Interviewer: What is the starting design, and how does it sit on Immunity protein 26 from Bacillota?

The target sequence is: MSKRIKVGNLYGIPLSNGKFAFGRLMKDAGIAIYSHIGTDINDLPVNEEYQFIVGIYKTDINKDLIYIKNIPFESEELEWPPPSYIYDAISGKYQIYHKGEIYSSCKENCIGLEATAAWHTNHIIDRIMGDDKWGGILKLIDNENNFR

The starting minibinder, of 72 residues, is: SLFFFFFFFLFFFDADAEVLEELRKGPIRRVTSRVTVYDEDDGTVRGYYEVTVQRADDAPPWQLVSQKEIDR

Modelled complex:
Amino acid sequence: MSKRIKVGNLYGIPLSNGKFAFGRLMKDAGIAIYSHIGTDINDLPVNEEYQFIVGIYKTDINKDLIYIKNIPFESEELEWPPPSYIYDAISGKYQIYHKGEIYSSCKENCIGLEATAAWHTNHIIDRIMGDDKWGGILKLIDNENNFR
Amino acid sequence: SLFFFFFFFLFFFDADAEVLEELRKGPIRRVTSRVTVYDEDDGTVRGYYEVTVQRADDAPPWQLVSQKEIDR
């Protein structure tokens, strides 16, 4: 059984430490993860500060997340995730995905963007908890200035 | 394949996928599918797409490589 998945839905994300993260569903299956971490499910975020925005599998939403309420975005523009990058590992070419459009780009324009990718809930939680053993942060960074 | 069906929900809420090609090149796995997208309300076909995704062995999330609308 599934709840209707709708842009603006606020979800609670149970963490292994008994606390809750929160996510707000966007267009393009984007989920914006709040910087605020609640001590319980009722300790909701009070501002729109996010730690990251990535794609989530639709089936994971109904399986793993706790529906709280729908909070419509203030404008249609805010419903869209930010641009994300596409990197073809075989050709070496970069593109940008935004609002259903894909256009050619270069590595420099992609620095700081998330990869156009789908995340399972457990990998999202790992990223929230700082336990990212799979390189689950696919944000493009300048290799010369960043060490992991 | 079930994992392609789940992935395509990110970009096409009601969709079926037919795998056209799978390859592995070193640590990169790549899959190209023909995707039929349906209207959520009436079930009619909204469009057909050729979609390529890839995954590195050490980066579990599947990533989009290309997406092209096709005639059928």

Designer: All structures and binding outcomes here are computed, not measured. Binder W62 and L64 form backbone hydrogen bonds with target A118 and T116. Binder Q54 bonds to the backbone of target Y87 and A89, R30 makes a salt bridge with target D88, and K25 and I28 rest against target I90 and A89. In a binder loop, P60 meets target H123 and W134.

Interviewer: Each trial edits the best design so far, the parent. What do F9Q and W62Q do?

Designer: Computed binding goes down sharply. These loop positions lose their rings, and no reliable pose remains. In the parent, F9 leans on target K58. W62 bonds through its backbone, so its ring may help indirectly by shaping the loop.

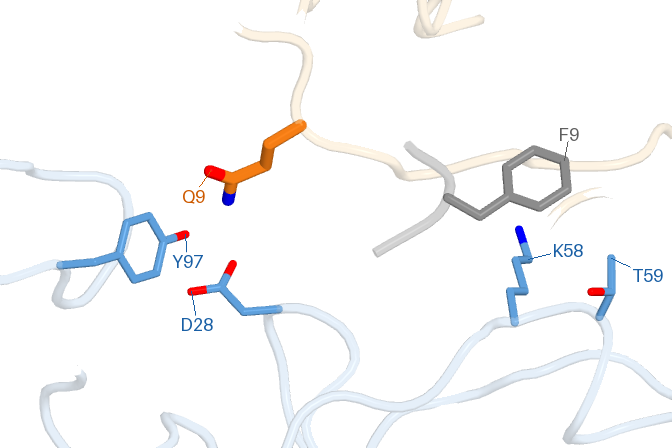
F9Q overlaid on the parent's pose, with the old side chain gray, the new one orange, and target D28, K58, T59 and Y97 blue. The close-ups each come from a single predicted structure, whose polar contacts are dashed; the discussion ignores those that don't recur across predictions.

Interviewer: What about F13W with Q54Y?

Designer: The modelled interaction gets weaker. W13 gains contact with target A29 and K58, but Y54 loses the bonds to target Y87 and A89, and binder K25 and I28 disengage. An amide may suit that exposed backbone better than a bulky ring.

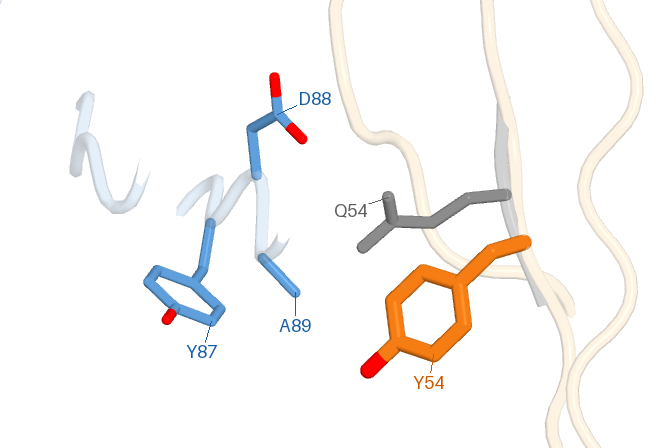
Q54Y beside target Y87, D88 and A89.

Interviewer: And F9W with R30F?

Designer: Computed binding falls steeply, leaving no dependable pose. Phenylalanine on the second strand cannot replace arginine's charge pairing with target D88, though the larger ring at binder position 9 may also contribute.

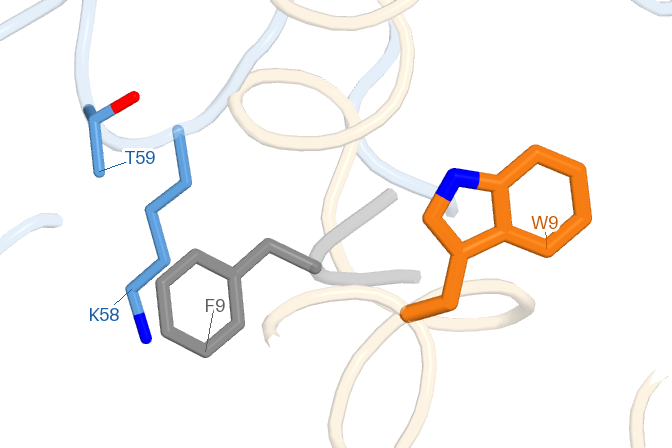
F9W overlaid on the parent's pose, near target K58 and T59.

Interviewer: How do F7T and D58Y fare?

Designer: Computed binding is about the same, so the parent stays. Both are peripheral loop positions: residue 7 has no lasting contact either way, and residue 58 only grazes target W134 before and after.

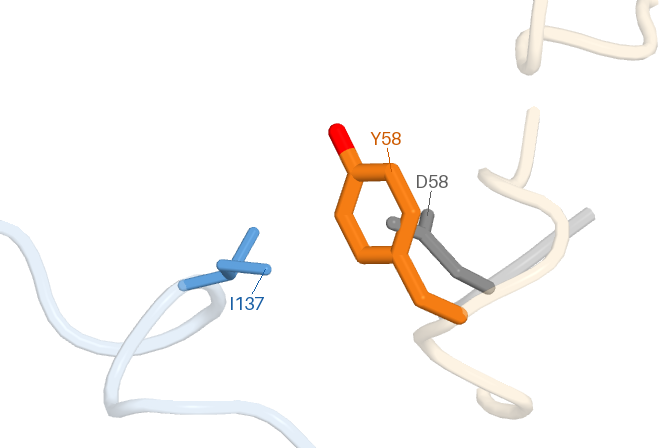
D58Y with target I137.

Interviewer: What happens with R30Y and Q54Y?

Designer: The modelled interaction becomes much weaker, with no trustworthy pose. The pair removes both the charge facing target D88 and the amide bonding to the neighbouring backbone, which suggests that this patch needs its polar partners.

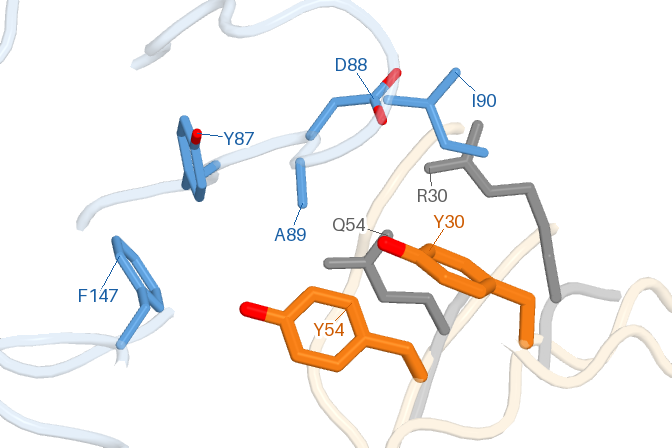
R30Y and Q54Y with target Y87, D88, A89 and I90.

Interviewer: And F7H with P61Q?

Designer: Computed binding goes up, and both edits enter the parent. H7 only brushes target Y57. Where P61 touched target L138, Q61 lies against target W119, G136 and I137 and hydrogen-bonds to the I137 backbone. Proline cannot donate such a bond, so glutamine is a plausible cause, although the pose shifts and neither edit is tested alone.

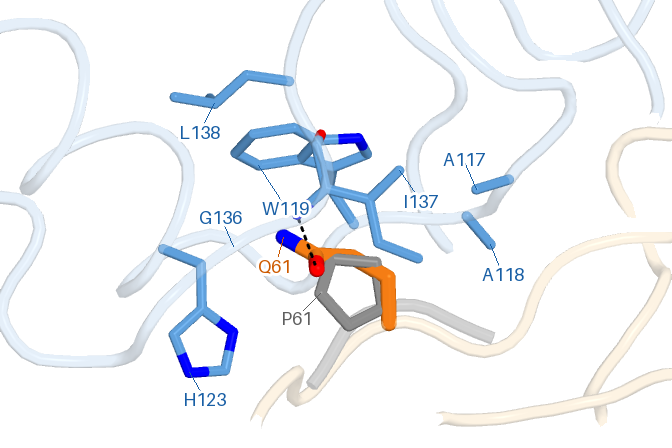
P61Q among target W119, G136, I137 and L138.

Interviewer: What do F9L and F12E do?

Designer: The modelled interaction holds about level, and neither is kept. In this parent, neither loop position has a steady target contact, and the replacements make none.

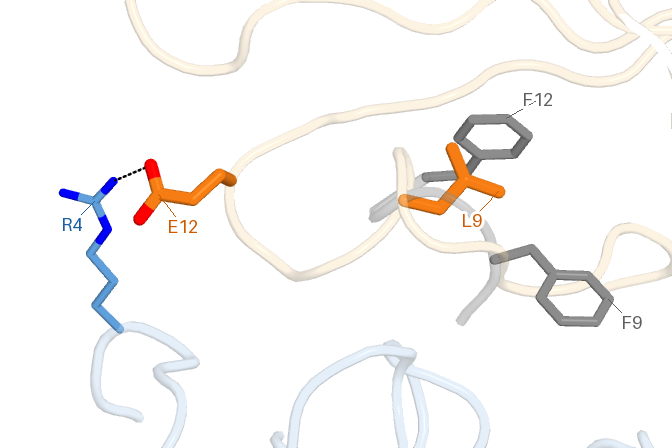
F9L and F12E with target R4, the parent overlaid on the new pose.

Interviewer: How about I28Y with Q61L?

Designer: That pair weakens the modelled interaction. Residue 28 still meets target A89. L61 reaches target W119, H123 and L138, but its side chain cannot hydrogen-bond, and binder W62 loses its bond to target A118. The hydrophobic packing apparently does not compensate.

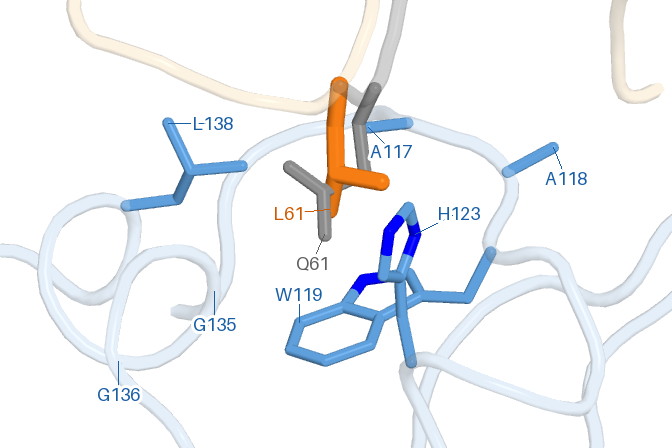
Q61L among target A118, W119, H123 and L138.

Interviewer: And F12W with F13Y?

Designer: Computed binding hardly changes, so the parent stands. W12 settles against target I5, L25, A29 and K58, while Y13 gives up F13's hold on A29 and K58. One ring seems to substitute for its neighbour.

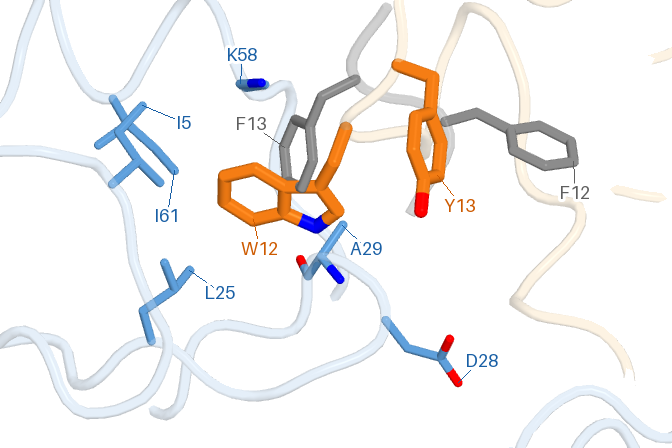
F12W and F13Y with target I5, L25, A29 and K58.

Interviewer: What comes of F11H and F13M?

Designer: Computed binding goes down. H11 loses a faint touch on target D28, and M13 leaves target A29 and K58. Here no neighbouring ring takes over that patch, which may explain the loss.

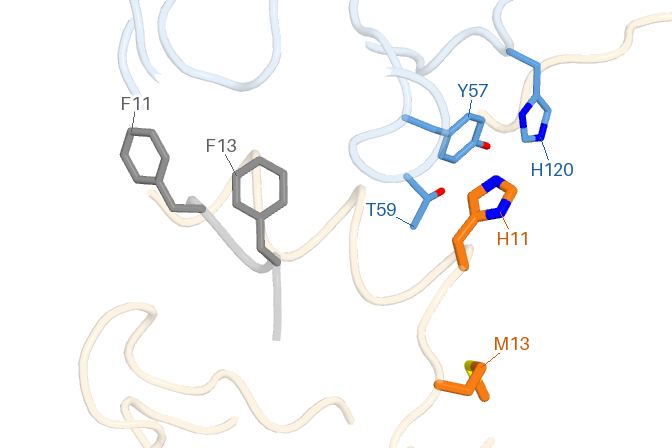
F11H and F13M with target Y57, T59 and H120, the parent overlaid on the new pose.

Interviewer: What about Q54Y with V65M?

Designer: The modelled interaction is weaker. On the fourth strand, M65 adds target I90 to valine's contact with D88. However, Y54 keeps the bond to target Y87 without the one to A89, and binder R30 loses its salt bridge. The extra bulk may displace this edge.

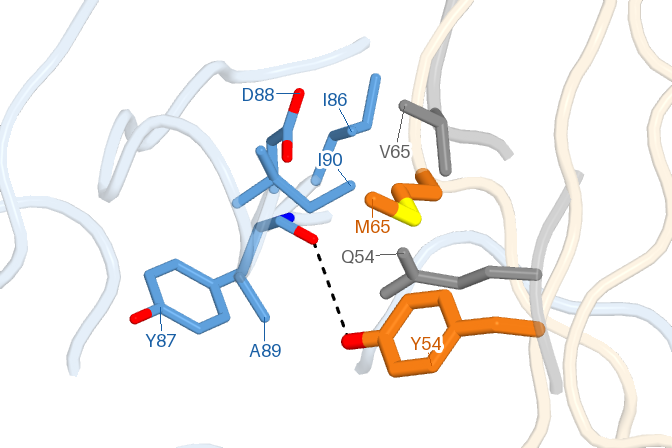
V65M and Q54Y beside target Y87, D88, A89 and I90.

Interviewer: And Q63I with L64W?

Designer: Computed binding drops a long way, and the pose is uncertain. In the parent, Q63 bonds to the backbone of target Y87, while L64 fits against target I86 and T116. Isoleucine lacks the amide, and tryptophan may be too large for this paired strand.

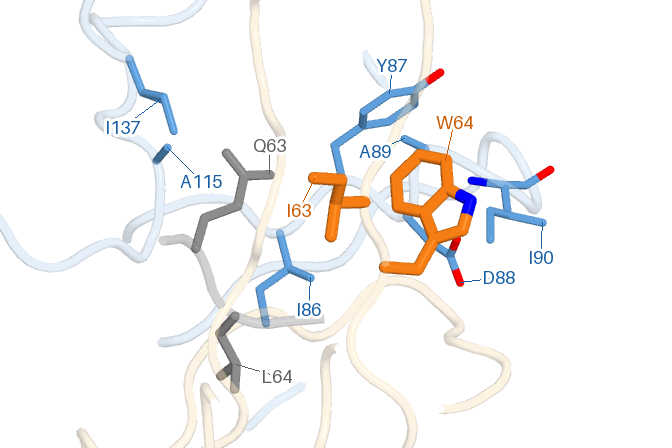
Q63I and L64W overlaid on the parent's pose, near target I86, Y87 and I137.

Interviewer: How do Q54W and P60Q fare?

Designer: The modelled interaction gets far weaker. W54 touches target A89 but no longer bonds to it. Q60 still meets target H123 and W134, yet binder Q61 and W62 lose their hydrogen bonds to the target. Either the large ring or the loss of proline's rigidity could be responsible.

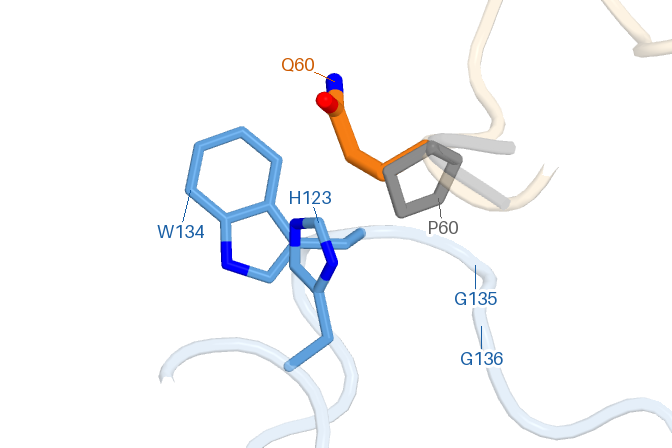
P60Q beside target H123, W134, G135 and G136.

Interviewer: What do F11E and P60S do?

Designer: They lower computed binding. S60 loses proline's contacts with target H123 and W134, perhaps because it offers those rings little surface. E11 grazes target D28 as F11 did, but now brings like charges together.

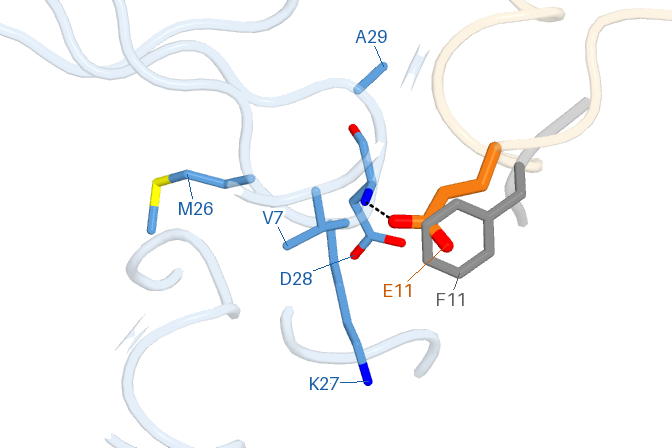
F11E near target K27, D28 and A29.

Interviewer: And F13Y with Q61G?

Designer: The modelled interaction weakens. Lacking a side chain, G61 gives up the contacts around target W119 and I137 and only skims Y57. Y13 retains just a light touch on target K58, so both losses may matter.

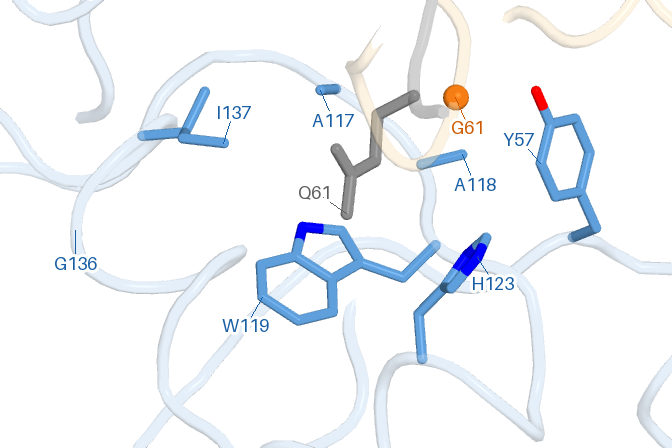
Q61G with target Y57, W119, G136 and I137.

Interviewer: What happens with F13W and W62F?

Designer: Computed binding declines. W13 moves from target A29 and K58 to Y57, A117 and A118, while F62 loses the backbone bond to A118. Phenylalanine has the same backbone groups as tryptophan, so the broken bond probably reflects the shifted pose.

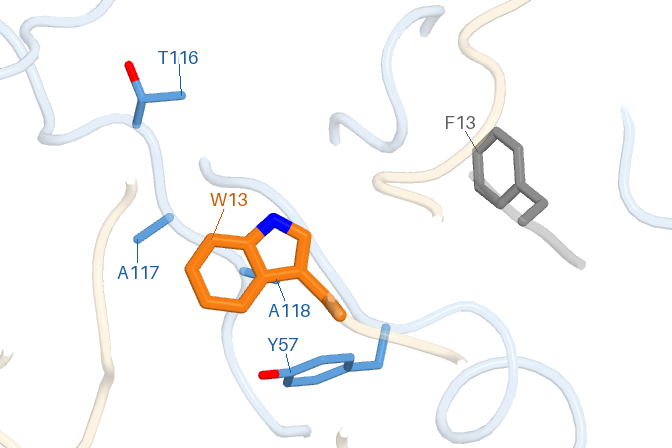
F13W with target Y57, A117 and A118, the parent overlaid on the new pose.

Interviewer: How about Q63N with L64Y?

Designer: The modelled interaction is much weaker, with no credible pose. The shorter N63 may not reach target Y87, and Y64 may crowd target I86 and T116. The trial cannot separate these possibilities.

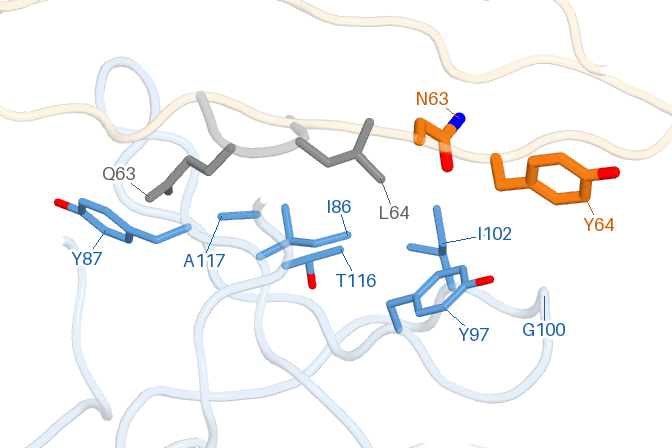
L64Y and Q63N overlaid on the parent's pose, near target I86, Y87 and T116.

Interviewer: And F9L with Q63E?

Designer: The modelled interaction gets stronger, and this becomes the parent. Residue 9 stays off the target. E63 keeps glutamine's contact with target A117 and trades those with Y87 and I137 for a salt bridge to target R148. That charge pair is the likelier cause, since F9L also appeared in a neutral trial.

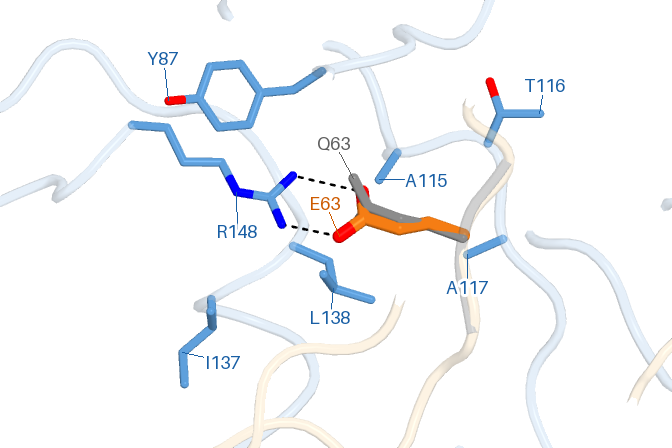
Q63E with target Y87, A117, I137 and R148.

Interviewer: What do F11V and F12E do?

Designer: Computed binding goes down heavily, and no reliable pose emerges. In this parent, F11 lies against target D28, Y97 and T116, which valine may be too short to span. F12 has no steady contact and F12E was tolerated earlier, so suspicion falls mainly on F11V.

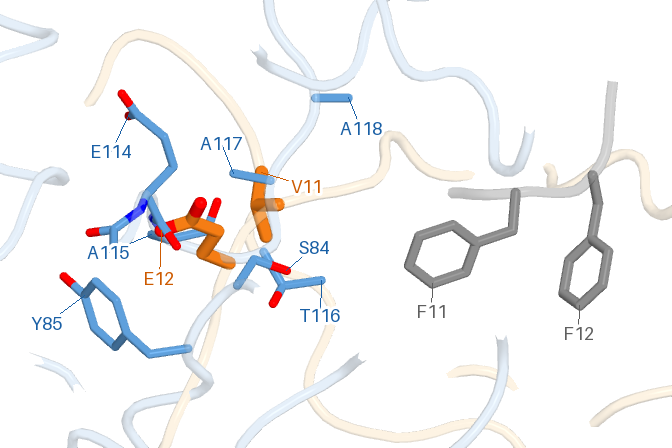
F11V and F12E overlaid on the parent's pose, near target A115, T116 and A117.

Interviewer: Which design comes out best overall?

Designer: The one carrying F7H, F9L, P61Q and Q63E. Its computed binding is far above the starting design's, and its interface is predicted with confidence.

Its sequence is: SLFFFFHFLLFFFDADAEVLEELRKGPIRRVTSRVTVYDEDDGTVRGYYEVTVQRADDAPQWELVSQKEIDR

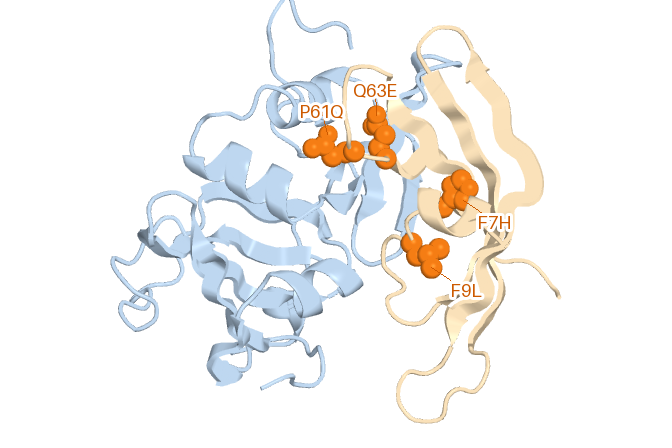
The final complex, with the target pale blue, the binder pale orange and the side chains changed by F7H, F9L, P61Q and Q63E as orange spheres.

Interviewer: What does this target want from a binder?

Designer: The predictions favor an interface built around binder residues 60 to 65, though paired edits make each preference an inference. They favor proline at 60 against target H123 and W134, glutamine at 61 against W119 and L138, and glutamate at 63 facing R148. Binder W62 and L64 supply the backbone pairing with target A118 and T116.

Along target Y87 to I90, they favor a positive charge at binder position 30 and an amide at 54. In the binder's early loop, they favor phenylalanine at 11 and a ring at 13, or possibly 12, covering target I5, L25, A29 and K58.

They argue against aromatic replacements at binder positions 30, 54 and 64, and against giving up F11, P60 or W62. Added packing generally fails to raise computed binding when the bonds to the target's backbone are lost along with it.